# Side-chain swaps in a minibinder for a Labrys PepSY protein

The target was a PepSY domain-containing protein from Labrys, possibly one domain of it.

Target sequence: MGRISSLAMAVALGLGWFGAVQPAMAACVSLSEARPLVKAGTIVPLISALGAARRAVKGEMIDGNLCGDPGNYRYVVTFLGTDGRVIRATINAKTGEVVGVK

Starting binder: SKEDEMVRIMLEQMYDAAQNYREEARGLPESEIRREIRRMYEEFRRQMKEFFPSEEAQRDVEEFKKEVL

Predicted starting complex, target first:
């Protein structure tokens, strides 16, 4: 006399674990995250980064972010050039040196 | 707006810079302290006008003057 166990309802799908899989992309955060880092001397003040970018780029600043990980922070600043083109400057946040302009 | 956020961040950092200076300058006459903070503010205002030329941003920077002077 065998009893059949109803084990069919215990479908523990690990689908919730898929949310932990993240693309390997550079993280960017609000510039508000910069305030304590600047005060601690970990990164240069935003105004210094803008001054460095100004020497490389003319135009109105229309966006800015702090990107990367601790020890590798970058300011990414977007300008609307006087010719109407969008220009993106990347600045090493630790040194204040322009890394690239696109 | 993104501009409002960036302007606010810039104002916060300028406030911190002014406060740091006041701490370092304790013992100096208040007139000397205010003169230096005014110089810092005027340079900051010039740069903010260049980066954020909108009338709203310029008004916010002007109203901010009272927070440091």
């Amino acid at each position: 006399m065998g009893r059949i166990s109803s084990l069919a309802m215990a479908v523990a799908l690990g689908l919730g674990w898929f949310g932990a899989v993240q693309p390997a992309m550079a993280a960017c955060v609000s510039l508000s995250e910069a305030r304590p880092l600047v005060k601690a001397g970990t990164i240069v003040p935003l105004i210094s980064a803008l001054g460095a970018a100004r020497r490389a780029v003319k135009g109105e600043m229309i966006d800015g972010n702090l990107c990367g990980d601790p020890g590798n922070y970058r300011y990414v600043v977007t300008f609307l050039g006087t010719d109407g083109r969008v220009i993106r400057a990347t600045i090493n946040a630790k040194t204040g040196e322009v890394v690239g302009v696109k | 707006s993104k501009e409002d956020e960036m302007v606010r961040i810039m104002l916060e950092q300028m406030y911190d810079a002014a406060q740091n200076y006041r701490e370092e300058a304790r013992g100096l006459p208040e007139s000397e302290i205010r003169r230096e903070i005014r110089r810092m503010y005027e340079e900051f205002r010039r740069q903010m006008k260049e980066f954020f030329p909108s009338e709203e941003a310029q008004r916010d920077v002007e109203e901010f003057k009272k927070e440091v002077l």

All structures were predicted, and each effect on binding was computed from them rather than measured.

## 1. M to Y at position 10

Swapping M to Y at position 10, in the binder's first helix, made the modelled interaction far weaker. M10 had rested against target L46, I47 and L50, whereas the tyrosine candidate could not be placed reliably. A bulky, rigid ring probably did not fit against this hydrophobic patch.

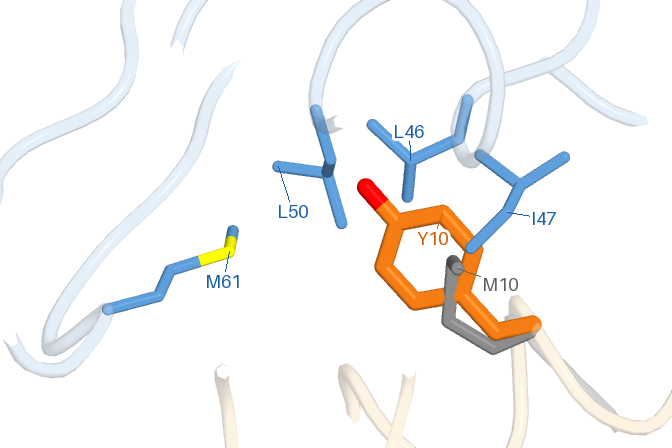
M to Y at position 10, overlaid on the earlier pose, with the old side chain gray, the new one orange and target L46, I47, L50 and M61 blue. Dashes in these pictures mark polar contacts in a single prediction; the text follows the consensus of the predictions, so the two can differ.

## 2. D to Q at position 16

With D to Q at position 16, predicted affinity was much lower. This first-helix aspartate had formed a salt bridge with target R35, and the neutral amide left the binding pose uncertain. The negative charge may have helped to anchor the helix.

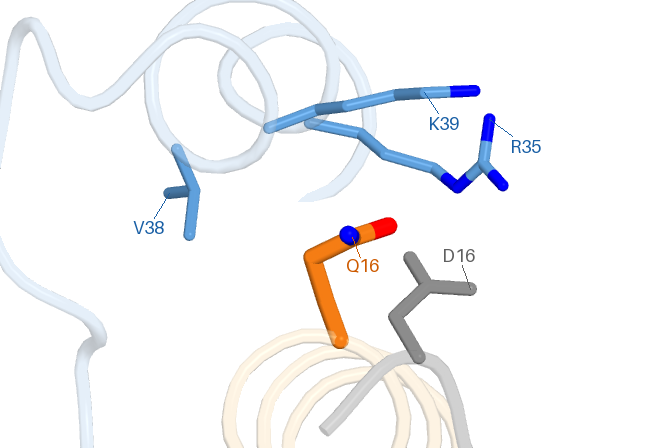
D to Q at position 16, with target R35, V38 and K39.

## 3. R to A at position 8

The candidate with R to A at position 8 underperformed badly in silico. Neither side chain at this first-helix site touched the target consistently. Elsewhere, binder D16 lost its salt bridge to target R35, and binder F51 its backbone hydrogen bond to target M61. The effect seemed indirect, and its cause was unclear.

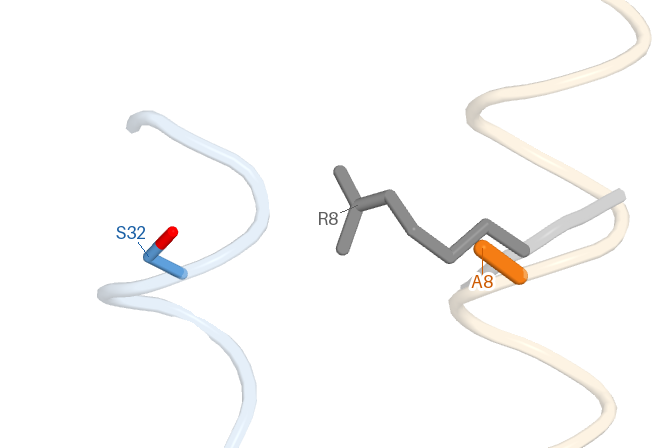
R to A at position 8, with target S32.

## 4. Q to N at position 13

Predicted affinity fell sharply after Q to N at position 13, in the first helix. Q13 had hydrogen-bonded to the backbone of target L46, but N13 gave no dependable pose. Asparagine carries the same amide on a chain one carbon shorter, so it may have failed to reach.

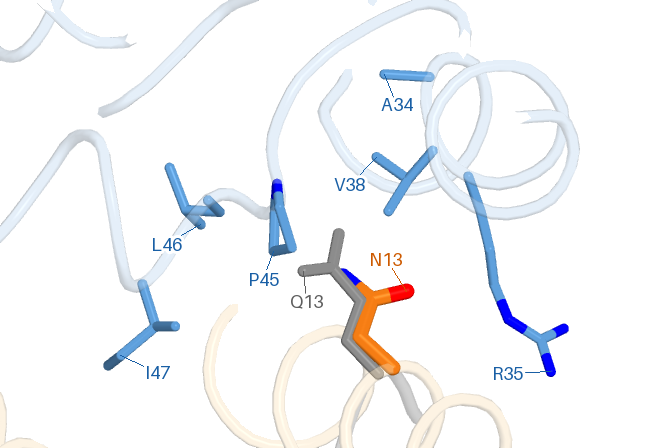
Q to N at position 13, near target V38, P45 and L46.

## 5. M to S at position 10

M to S at position 10 made the modelled interaction far stronger, and this candidate became the incumbent. Serine only grazed target L46 and I47, giving up methionine's packing. Meanwhile binder M6 gained contact with target L46, and binder F52 with target L50. A small residue here plausibly let other side chains settle onto the patch.

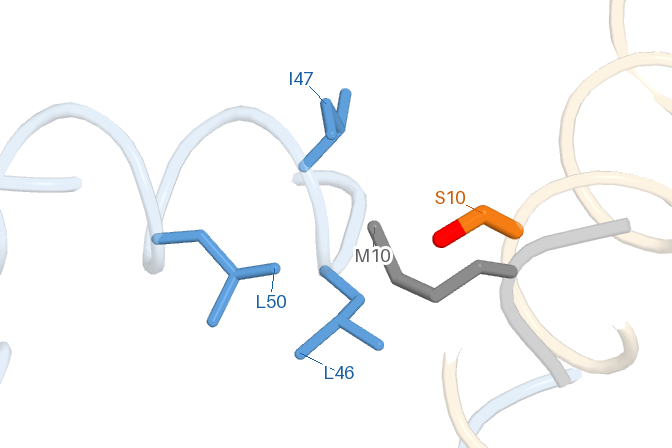
M to S at position 10, with target L46, I47 and L50.

## 6. Y to I at position 15

The next candidate, Y to I at position 15 in the first helix, underperformed the incumbent in silico. Tyrosine had merely brushed target R35, and isoleucine made no lasting contact. So small a difference did little to explain the result.

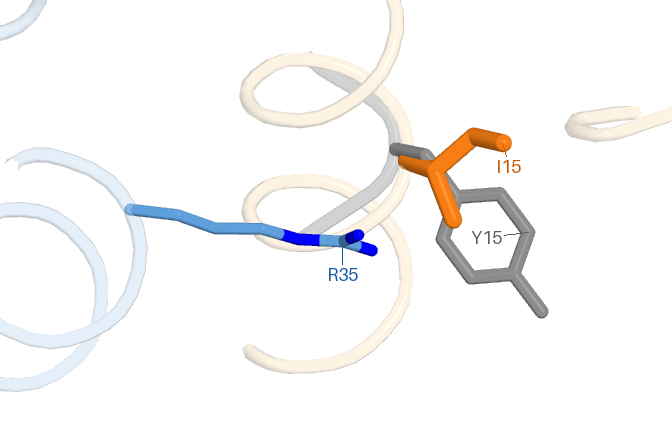
Y to I at position 15, with target R35.

## 7. Q to M at position 13

Predicted affinity was higher with Q to M at position 13, and the swap was kept alongside S10. Glutamine had touched target V38 and hydrogen-bonded to the L46 backbone. Methionine gave up that bond and nestled among target L31, V38, P45 and L46. The pose shifted, and binder K2 lost its salt bridge to target D63, but the broader hydrophobic contact apparently outweighed these losses.

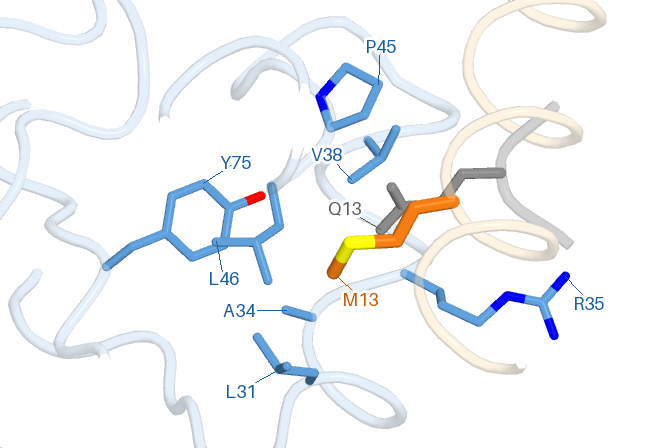
Q to M at position 13, among target L31, V38, P45 and L46.

## 8. E to D at position 50

E to D at position 50, in the second helix, weakened the modelled interaction. Both acids made only glancing contact with target R54, while several contacts elsewhere rearranged. These changes offered no clear cause, though aspartate's lower helix propensity may have contributed.

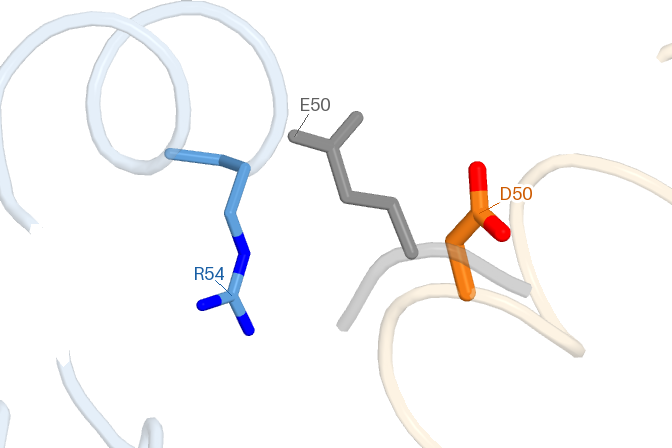
E to D at position 50, with target R54.

## 9. E to D at position 23

After E to D at position 23, late in the first helix, predicted affinity was essentially unchanged, and the incumbent stayed. Glutamate had had no regular partner, whereas aspartate formed a salt bridge with target K39. Ion pairs at an interface's edge often add little because water competes for both charges, which may have applied here.

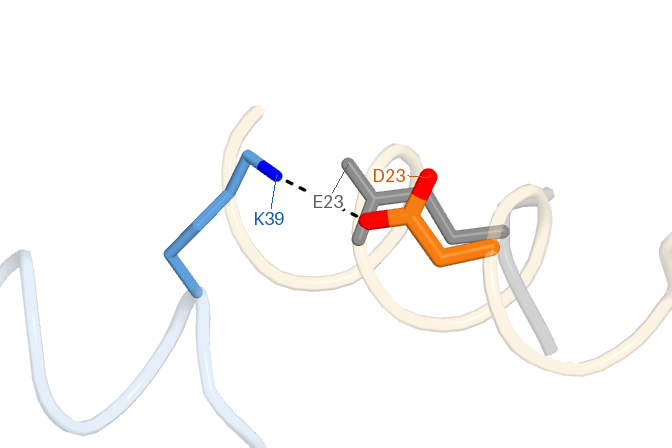
E to D at position 23, with target K39.

## 10. F to L at position 52

Swapping F to L at position 52, in the loop after the second helix, lowered predicted affinity. The ring had leaned on target M61, but leucine held no consistent contact with the target. Although also hydrophobic, it was probably too short to span the gap.

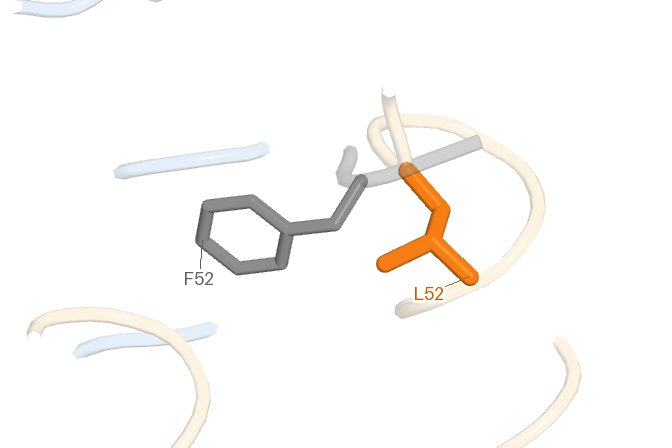
F to L at position 52, with the old binder overlaid on the new pose and no target residue near enough to draw.

## 11. N to T at position 20

The modelled interaction became much weaker with N to T at position 20, in the first helix. Asparagine had lain against target K39 and hydrogen-bonded to its backbone. Threonine still hydrogen-bonded to K39, but the backbone bond and the packing were gone. This suggested that the geometry of the bond mattered more than polarity alone.

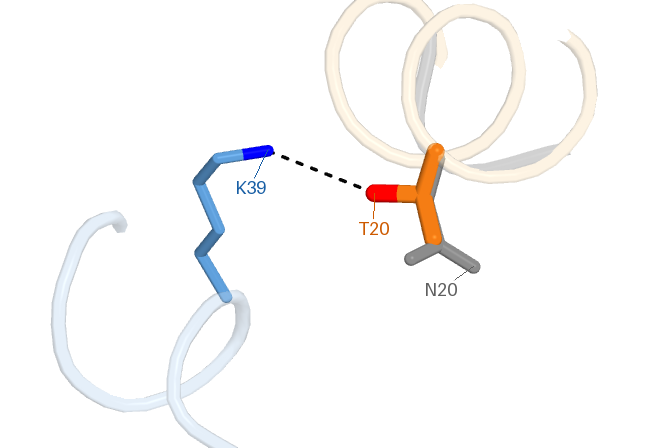
N to T at position 20 beside target K39, with the old binder overlaid on the new pose.

## 12. F to L at position 44

The second-helix swap F to L at position 44 underperformed by a wide margin in silico. Both residues packed against target I47, and with leucine, binder M14 also reached target P45 and I47. The contacts did not account for so large a drop. The ring may have covered I47 better or braced the binder's own helices.

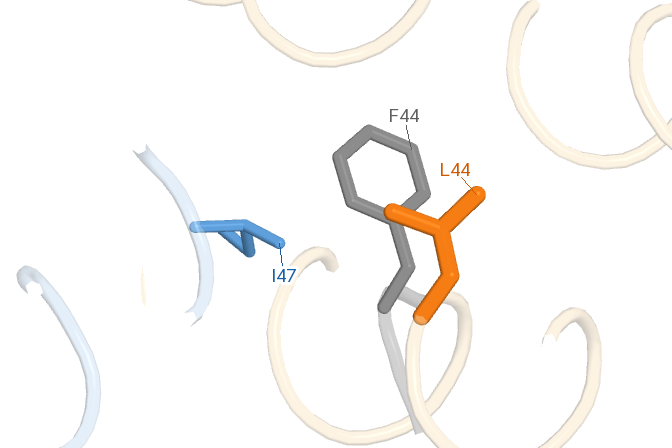
F to L at position 44, with target I47.

## 13. S to M at position 10

S to M at position 10 restored the starting residue and gave lower predicted affinity. Serine had scarcely met target I47, while methionine pressed against L46, I47 and M61. However, binder M6, I9 and M13 lost contact with target L31, R35 and L46, respectively. As in the earlier swaps here, bulk seemed to compromise the fit of the surrounding helix.

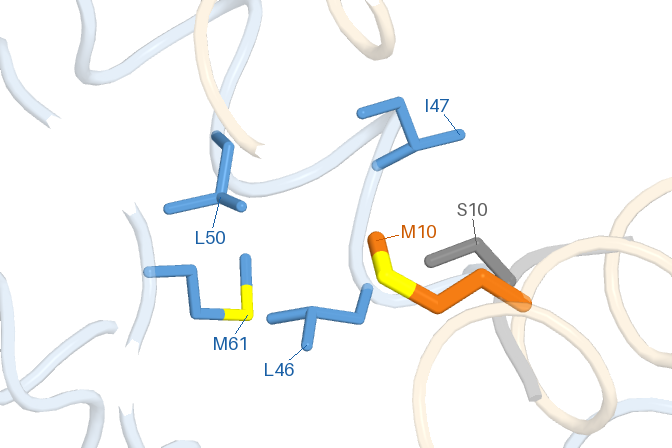
S to M at position 10, with target L46, I47, L50 and M61.

## 14. F to V at position 51

With F to V at position 51, at the end of the second helix, the candidate outperformed the incumbent in silico and replaced it. Valine kept the ring's contacts with target I47 and L50 and exchanged target F79 for M61. Binder M6 and I9 gained target L50 and L46, respectively, and binder K2 recovered its salt bridge to target D63. The smaller side chain may have let the first helix seat more closely.

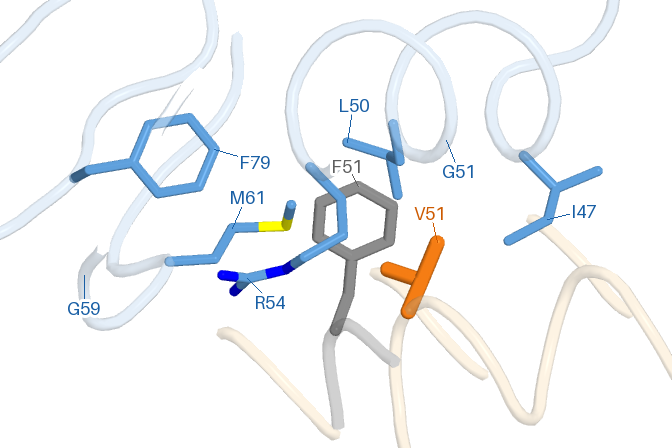
F to V at position 51, near target I47, L50, M61 and F79.

## 15. N to W at position 20

N to W at position 20 left predicted affinity far lower. Asparagine had bonded to the backbone of target K39, and with tryptophan no trustworthy pose emerged. Like threonine, the large indole presumably could not reproduce that bond, and it may also have crowded the site.

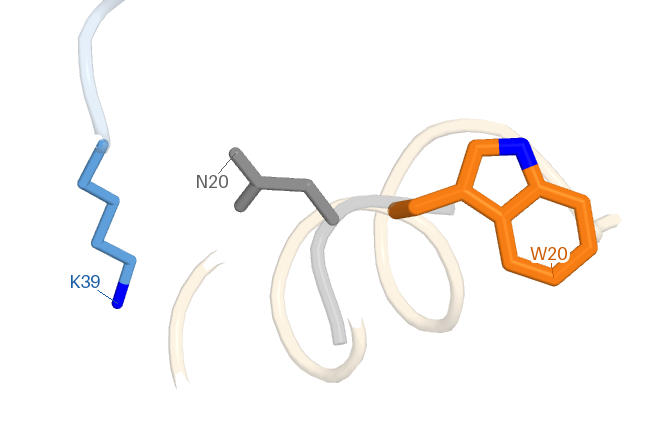
N to W at position 20 beside target K39, with the variant overlaid on the earlier pose.

## 16. M to E at position 13

The candidate with M to E at position 13 ran level with the incumbent in silico and was not kept. Methionine had contacted target A34, V38, P45 and L46. Glutamate retained V38 and L46 and added a hydrogen bond to the L46 backbone, while binder Q47 gained one to target S48. These polar contacts seemed to offset the lost packing.

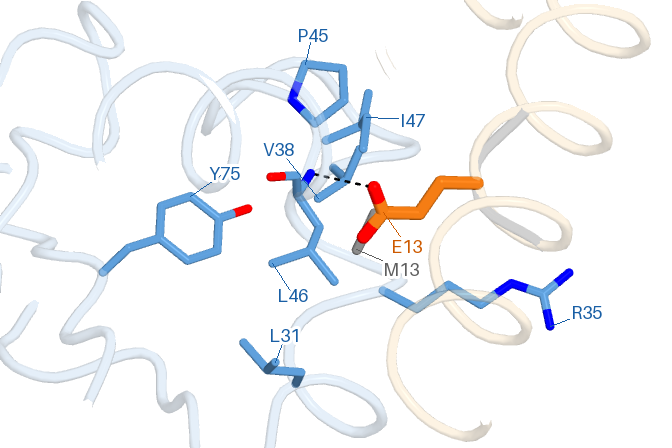
M to E at position 13, near target V38, P45 and L46.

## 17. M to F at position 6

The modelled interaction held steady after M to F at position 6, early in the first helix, so methionine stayed. Both residues sat against target L31, L50 and M61, and the ring also reached D63 and G64. Binder I9, however, lost target S32. The site appeared to accept a larger hydrophobic group without rewarding it.

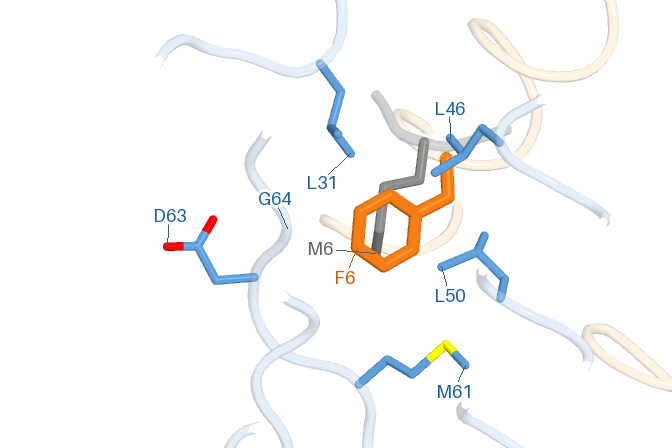
M to F at position 6, among target L31, L50, M61, D63 and G64.

## 18. K to H at position 2

K to H at position 2, near the start of the first helix, made no appreciable difference to predicted affinity, and the incumbent remained. Lysine's salt bridge to target D63 disappeared, and histidine found no stable partner. That bridge had come and gone in earlier candidates and probably contributed little.

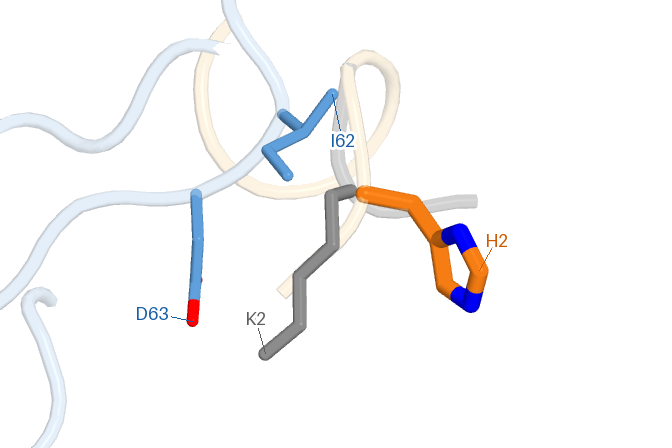
K to H at position 2, with target I62 and D63.

## The best design and what the predictions favored

Candidate 14 was the best overall, with far higher predicted affinity than the start and a confidently modelled interface. It carried M to S at position 10, Q to M at position 13 and F to V at position 51.

Final binder: SKEDEMVRISLEMMYDAAQNYREEARGLPESEIRREIRRMYEEFRRQMKEVFPSEEAQRDVEEFKKEVL

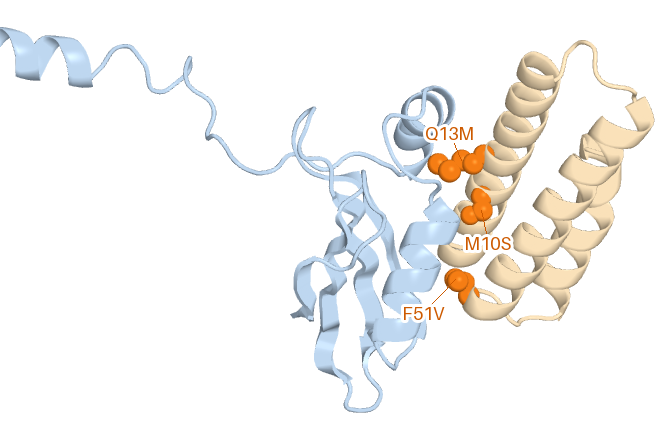
The final complex, with the target pale blue, the binder pale orange and the side chains that differ from the start as orange spheres.

The predictions favored hydrophobic coverage of target L31, V38, L46, I47, L50 and M61, supplied by binder M6, I9 and M13 on the first helix and by F44, M48, V51 and F52 on the second helix and its loop. The preferred size depended on the binder position. Small serine did best at 10 and compact valine beat phenylalanine at 51, whereas phenylalanine beat leucine at 44 and 52. Position 6 accepted methionine or phenylalanine. Position 13 appeared to need length, with methionine's packing and glutamate's backbone hydrogen bond serving about equally well.

Beside that patch, the models favored an acid at binder position 16, which joined binder E12 in pairing with target R35, and asparagine at position 20 bonding to the backbone of target K39. They also favored keeping binder R8, Y15 and E50, for reasons the contacts left unclear. Outlying salt bridges from binder positions 2 and 23 made little computed difference.

The predictions argued against bulk at binder position 10, a shortened side chain at 13, a neutral amide at 16, threonine or tryptophan at 20, and loss of the rings at 44 and 52. Extra contacts at a single residue were a poor guide to predicted affinity unless the neighboring residues also kept their fit.